The target was a cupin from Gammaproteobacteria.

Target sequence: MKNFYFCKILSLLVLIVWSGQLYAADAPLNTTFELPAMLQGQEMRIVEVNLAPGQASSPHRHNAHVYVYVLQGEVEMQVRGGPIRRLKVGDTFYELPDDIHQVSRNVSTSAPAKFLVHMIKKAGEPATVPVP

Starting minibinder sequence: MLEKISLKEFEELREKSNDPNTKTFKLKGGFEITFNVIAVSKDEIIGMFVILKDGEPIETIYFRYKQ

This is the structural model for those sequences.
Amino acid sequence: MKNFYFCKILSLLVLIVWSGQLYAADAPLNTTFELPAMLQGQEMRIVEVNLAPGQASSPHRHNAHVYVYVLQGEVEMQVRGGPIRRLKVGDTFYELPDDIHQVSRNVSTSAPAKFLVHMIKKAGEPATVPVP
Amino acid sequence: MLEKISLKEFEELREKSNDPNTKTFKLKGGFEITFNVIAVSKDEIIGMFVILKDGEPIETIYFRYKQ
């Protein structure tokens, strides 16, 4: 019991106190998956984005198919030339490879915002490219 | 935390929710990918991503994201 119980407790504590896994579990998600061989040269990238109160990203592009899911807070997002969308928890946003993400901002001056970004992109290329 | 899950795990979690967000992208070469994301609870979402070739599913990836 002691060794088995301590192994289970230590496994949970190692997940909490093992600096690598614990700190990696607290870091924003940024993970890449290989796609099937028929889509060679492509990858799926999944990124968690956190915006502090009042924070906005500069205009950028991903050169990717992008699927956004809002996890926390409320944000505004716009593809250049399209309407500004106000998004809350559970709302989604989409981008195509030629789209420029013009607006990405946390509308709150007091609470953080968080969203999950899924990208289908060329492997080895940057996930985000600044745009004037 | 994000992790891949099995079809069985996905179906068990899906039964707790019935409001999927679905989006299909057309890719090059007759490929498509369908994103299907479901909130299971306040701090847990699951996803099913279907890759298709010429309208035929060729692979499905299941994810769980837990805040």

All structures and binding changes were computed rather than measured, and reflect how a predictive model judged each variant's interface.

The first mutant carried F25L, in strand 2 of the binder, where F25 lay against target H65, V66, Y94 and L96. With F25L in place, predicted binding fell far below that of the starting design, which remained the template. The mutant could not be placed reliably on the target. Leucine probably covered this largely aromatic patch less well than the broad phenyl ring.

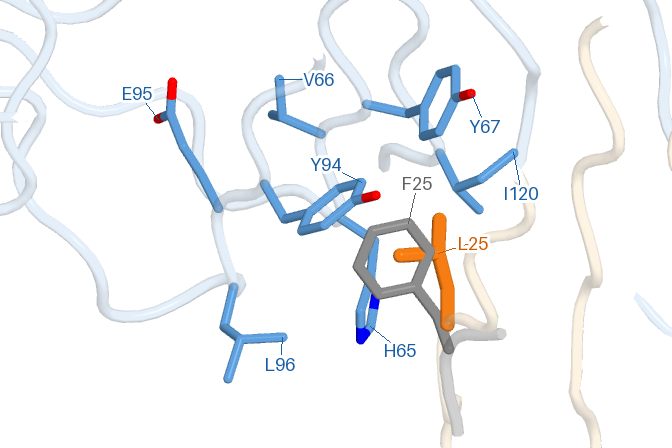
F25L laid onto the template's pose near target H65, V66, Y94 and L96, with the old side chain gray, the new one orange and target residues blue. Only one of the repeated predictions is pictured each time, with dashes for its possible hydrogen bonds; the text goes by what most predictions agree on, which may be fewer bonds.

The next mutant combined N21H and I33L. In strand 2, N21 touched target T92 and made backbone-mediated hydrogen bonds with Y67 and G90; in strand 3, I33 met target I120. The variant's predicted affinity came out behind the template's. L33 still met I120, and H21 kept the G90 and T92 contacts but lost the bond to Y67. That loss may have outweighed a new hydrogen bond from binder Q67 to target K114, although neither mutation was tested alone.

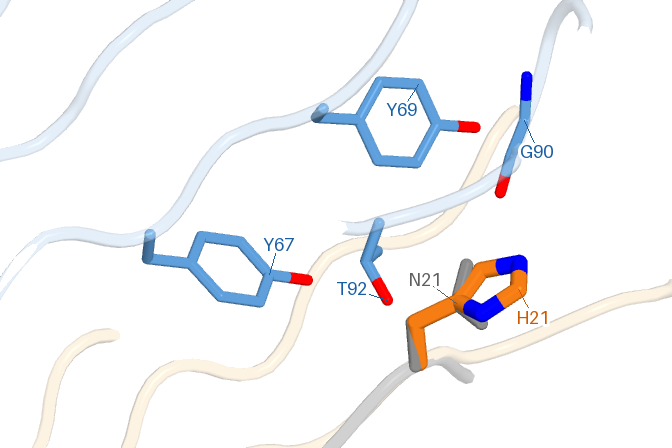
N21H beside target Y67, Y69, G90 and T92.

E59D shortened an acidic side chain in strand 5 that rested on target P36. The binder was predicted to bind about as before, and the mutation was not kept. D59 also reached P36, suggesting that this contact did not need the extra methylene.

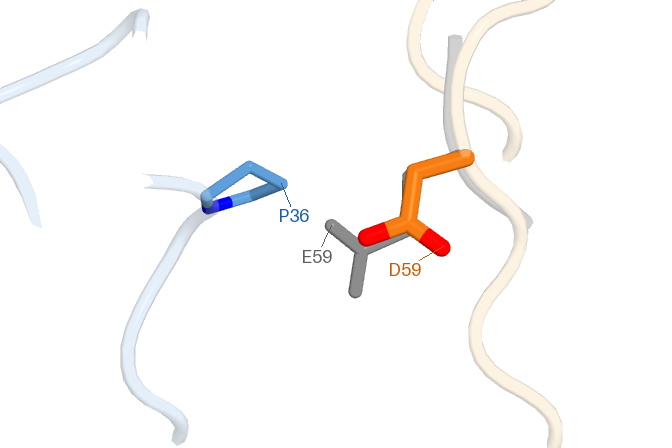
E59D beside target P36.

N21T was paired with F31Y, altering both the asparagine bonded to target Y67 and G90 and a strand 3 ring lying on target M38 and L39. With both in place, modelled binding fell. T21 hydrogen-bonded to Y67 and touched target Y69 and T92, but lacked the G90 bond. Y31 retained both its neighbours, while binder K53 left M38. Either mutation could have been responsible.

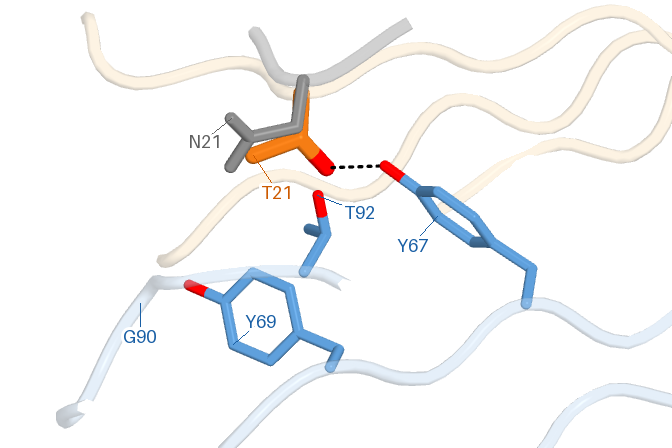
N21T among target Y67, Y69, G90 and T92.

F63Y added a hydroxyl to a strand 5 ring that contacted target F33, M44 and I46. Its computed affinity came out ahead, and this mutant became the template. Y63 sat against target I46 and H118 and hydrogen-bonded to the histidine. Binder I33 gained target L35 and M44, and binder F49 gained target F33; meanwhile, binder L2 left F33 and N21 lost both hydrogen bonds. The gain plausibly came from giving H118 a polar partner amid hydrophobic neighbours.

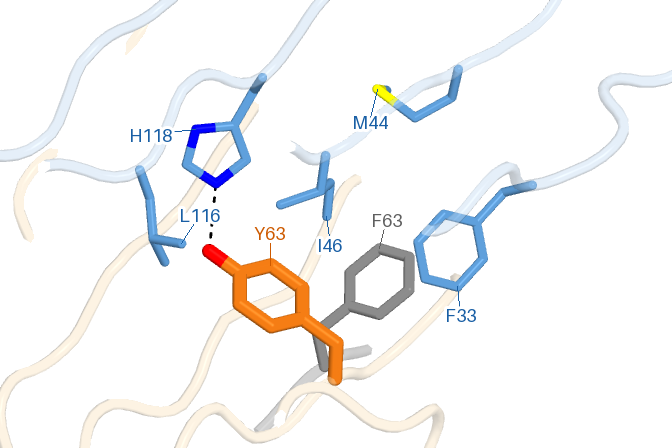
F63Y with target F33, M44, I46, L116 and H118.

F49I replaced a strand 4 ring, then touching target F33 and M44, with a smaller, branched side chain. The binder was now predicted to bind more readily, and the mutation joined F63Y in the template. I49 touched only M44, binder Y63 gained target L116, and binder I33 withdrew from target L35 and M44. Isoleucine favors β-strands and may also have left Y63 more room to settle.

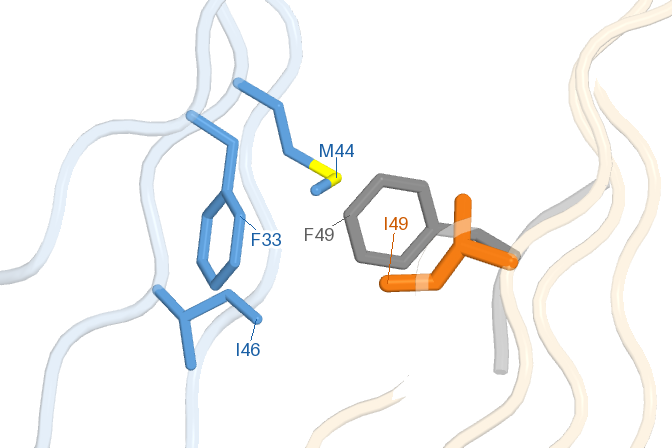
F49I with target F33, M44 and I46.

N21F and Y63K were introduced together. N21 by then lay against target Y69 and T92, while Y63 contacted target I46 and L116 and bonded to H118. With these mutations, predicted binding dropped sharply, and no dependable model of the complex emerged. Exchanging a ring for a charge among hydrophobic residues was a likely cost, but the contribution of N21F could not be separated.

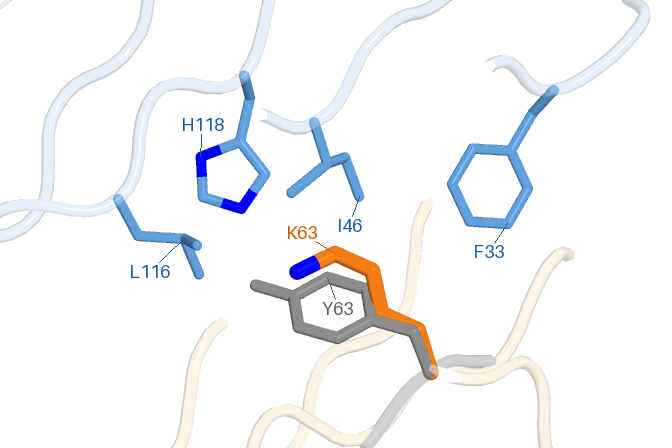
Y63K laid onto the template's pose near target F33, I46, L116 and H118.

Another mutant carried K23R and A39R. K23, in strand 2, ran along target Y67 and Y94, whereas A39, in strand 3, only grazed target Y69. Its expected affinity trailed the template's. R23 retained both tyrosines and R39 formed a hydrogen bond to Y69, so the contacts did not explain the decline.

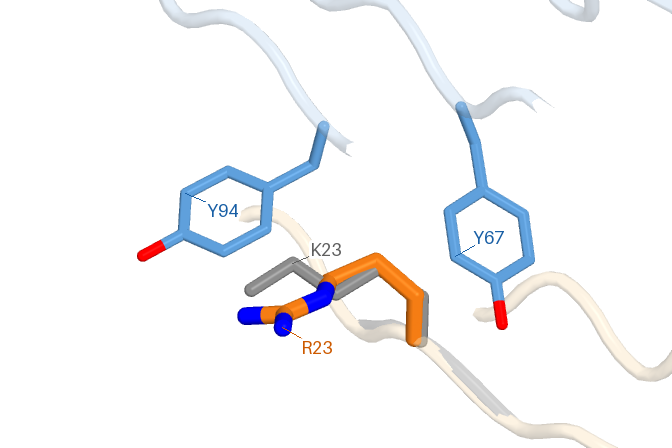
K23R beside target Y67 and Y94.

F25M put a flexible thioether in place of the ring spanning target H65, V66, Y67, Y94 and L96. The binder was modelled as binding far less readily. M25 kept H65, V66 and Y67 but missed Y94 and L96, and binder F35 lost target M44. New contacts from binder I51 to target L35 and from binder I61 to target M44 did not compensate. Hydrophobicity alone appeared insufficient at position 25.

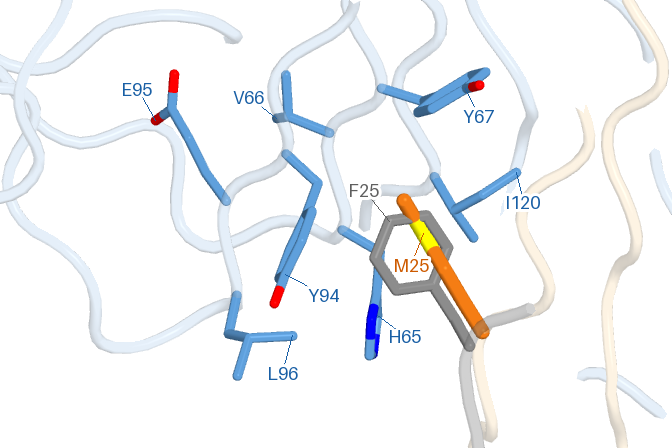
F25M with target H65, V66, Y67, Y94 and L96.

F25L was then tested on the template containing F49I and F63Y, removing the same ring from the same patch. With leucine in place, predicted binding fell steeply. L25 reached only target H65 and Y94, leaving V66, Y67 and L96. Together with the methionine result, this suggested that the patch needed a wide, flat side chain.

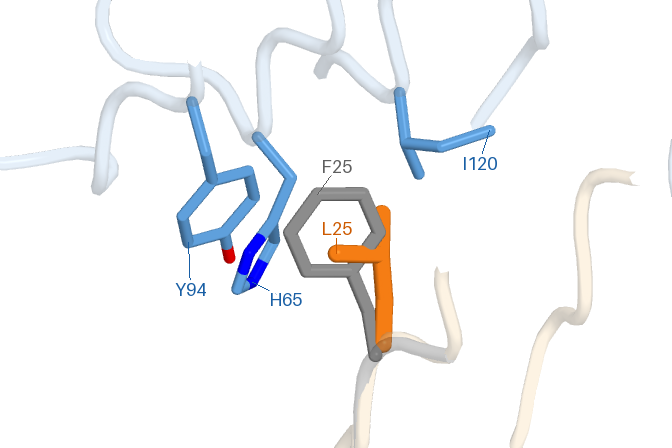
F25L near target H65, Y94 and I120, with the template laid onto the mutant's pose.

I58V trimmed a strand 5 residue that leaned on target P36. Its computed affinity came out about even with that of the template, which was retained. V58 merely brushed target M38, while binder I61 picked up target M44. The P36 contact was apparently either minor or offset.

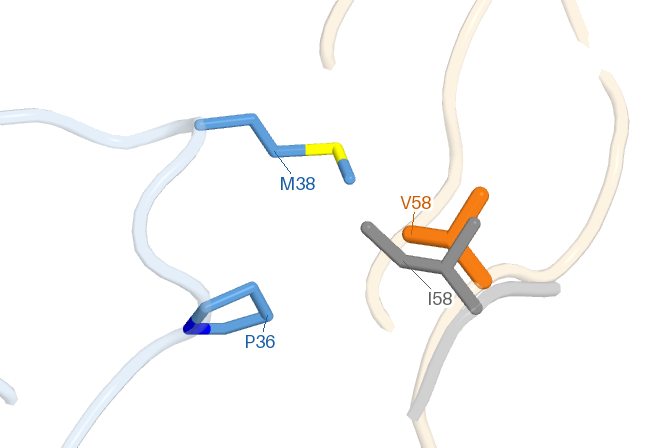
I58V near target P36 and M38.

I51L changed the branching of a strand 4 side chain that also touched target P36. The binder was expected to bind much as before, and the mutation was not carried forward. L51 held P36 and added target L39, suggesting that this target loop accepted either aliphatic shape.

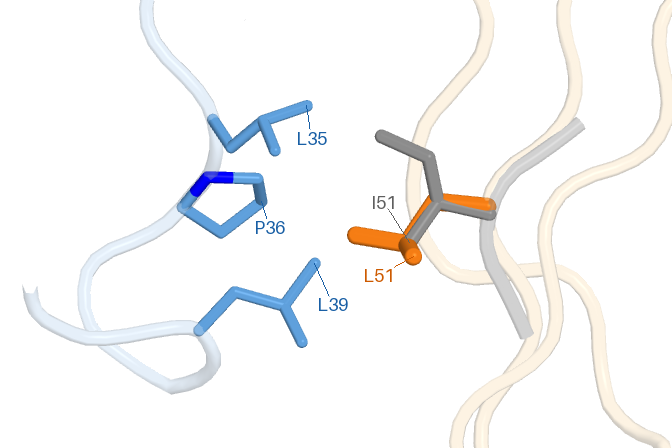
I51L with target L35, P36 and L39.

F35Y was combined with Y65V. In strand 3, F35 contacted target M44, Y67, H118 and I120; in strand 5, Y65 lay against target L29, E48, L71 and L116 and hydrogen-bonded to E48. With the pair in place, modelled binding declined. Y35 kept only Y67 and H118, and V65 only L116. Losing the E48 bond and the surrounding packing was a plausible cause, though the new hydroxyl at position 35 may also have contributed.

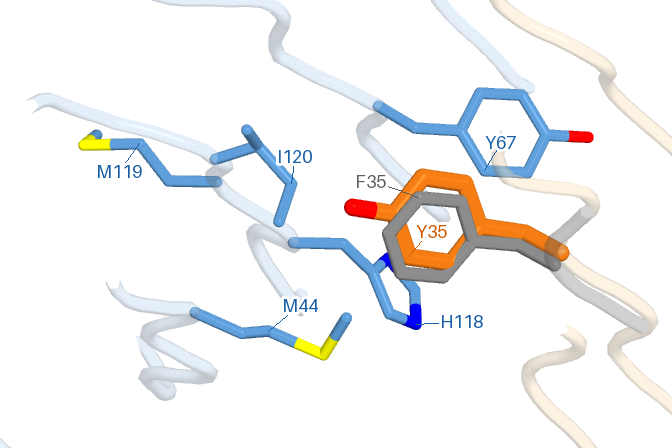
F35Y with target M44, Y67, H118 and I120.

The following mutant carried M1R and F35I. M1, in strand 1, made only glancing contact with target L29, while F35 sat against target M44, Y67, H118 and I120. The variant's predicted affinity came out ahead, and both mutations entered the template. R1 made no stable contact, and I35 kept all the ring's partners except I120. Its location made the strand-favoring isoleucine the likelier contributor, but neither mutation was isolated.

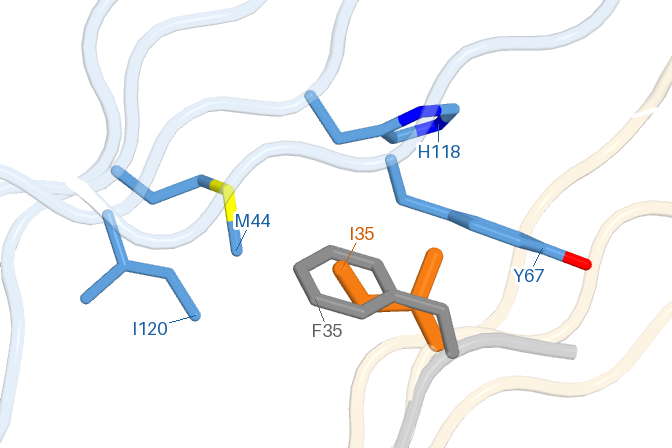
F35I with target M44, Y67, H118 and I120.

G47I and I61M altered a strand 4 glycine with no lasting target contact and a strand 5 isoleucine resting on target F33. The binder was predicted to bind less readily. I47 only skimmed target L116 and H118, and M61 scarcely reached F33. Binder I33 gained target L35, but binder Y63 lost target I46 and L116, and binder I45 lost target Y69. Added bulk at position 47 may have displaced these neighbours, although I61M could have shared the cost.

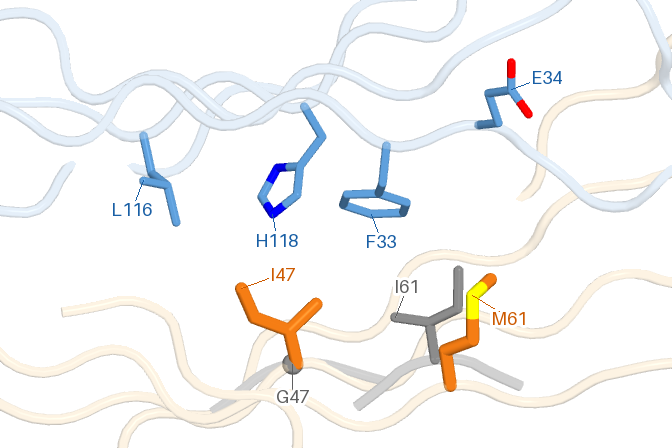
I61M and G47I with target F33, E34, L116 and H118.

T22S was paired with Y63F. T22, in strand 2, lightly touched target Y67, while Y63 contacted target F33, I46 and L116 and bonded to H118. With both in place, computed binding fell sharply. S22 made a backbone hydrogen bond to Y67 and binder F25 gained target I120, but F63 retained only I46, and binder Y65 lost its packing against target E48. T22S could not be excluded as a cause, but the result agreed with the earlier single mutation F63Y in pointing to the tyrosine hydroxyl.

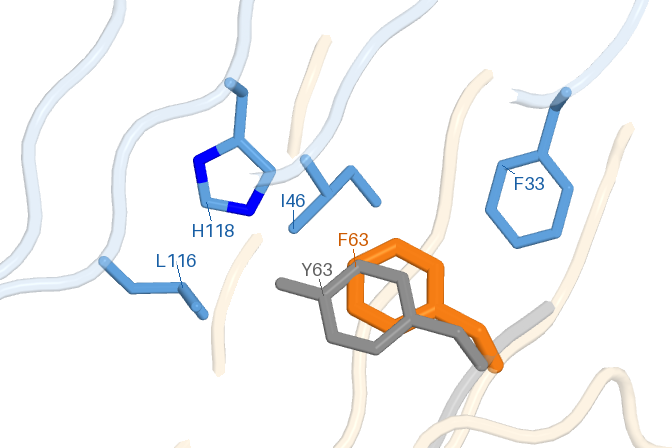
Y63F with target F33, I46, L116 and H118.

The best design overall carried M1R, F35I, F49I and F63Y. Its interface was modelled with confidence, and its predicted binding was far better than that of the starting design.

Final sequence: RLEKISLKEFEELREKSNDPNTKTFKLKGGFEITINVIAVSKDEIIGMIVILKDGEPIETIYYRYKQ

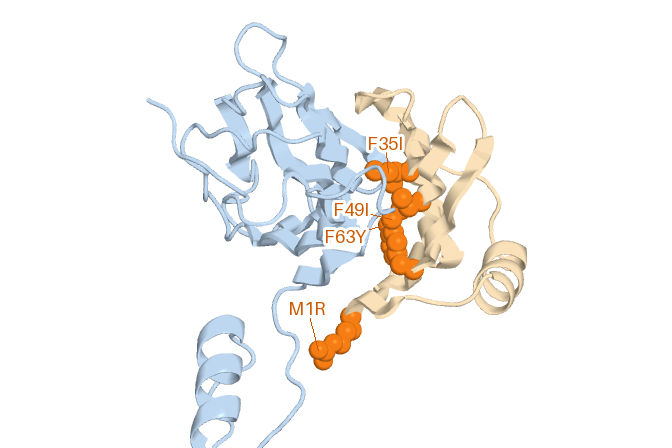
The final complex, with the target pale blue, the binder pale orange and the side chains that differ from the start as orange spheres.

Against this target, the predictions favored a largely hydrophobic sheet with aromatic residues at a few key sites. The evidence was clearest for phenylalanine at binder position 25, covering target H65, V66, Y67, Y94 and L96, and for tyrosine at position 63, lying against target F33, I46 and L116 and hydrogen-bonding to H118. Binder Y65, bonded to target E48, also appeared worth preserving, though it was changed only in a double mutant. Near target M44, isoleucine was preferred to phenylalanine at binder position 49 and possibly at 35. Binder positions 51, 58 and 59, facing the target loop around P36, tolerated conservative mutations without benefit.

The predictions disfavored leucine or methionine at position 25 and loss of the tyrosine at 63. Less certainly, since these mutations came in pairs, they also argued against replacing binder N21, adding bulk at G47, or placing arginines at both 23 and 39.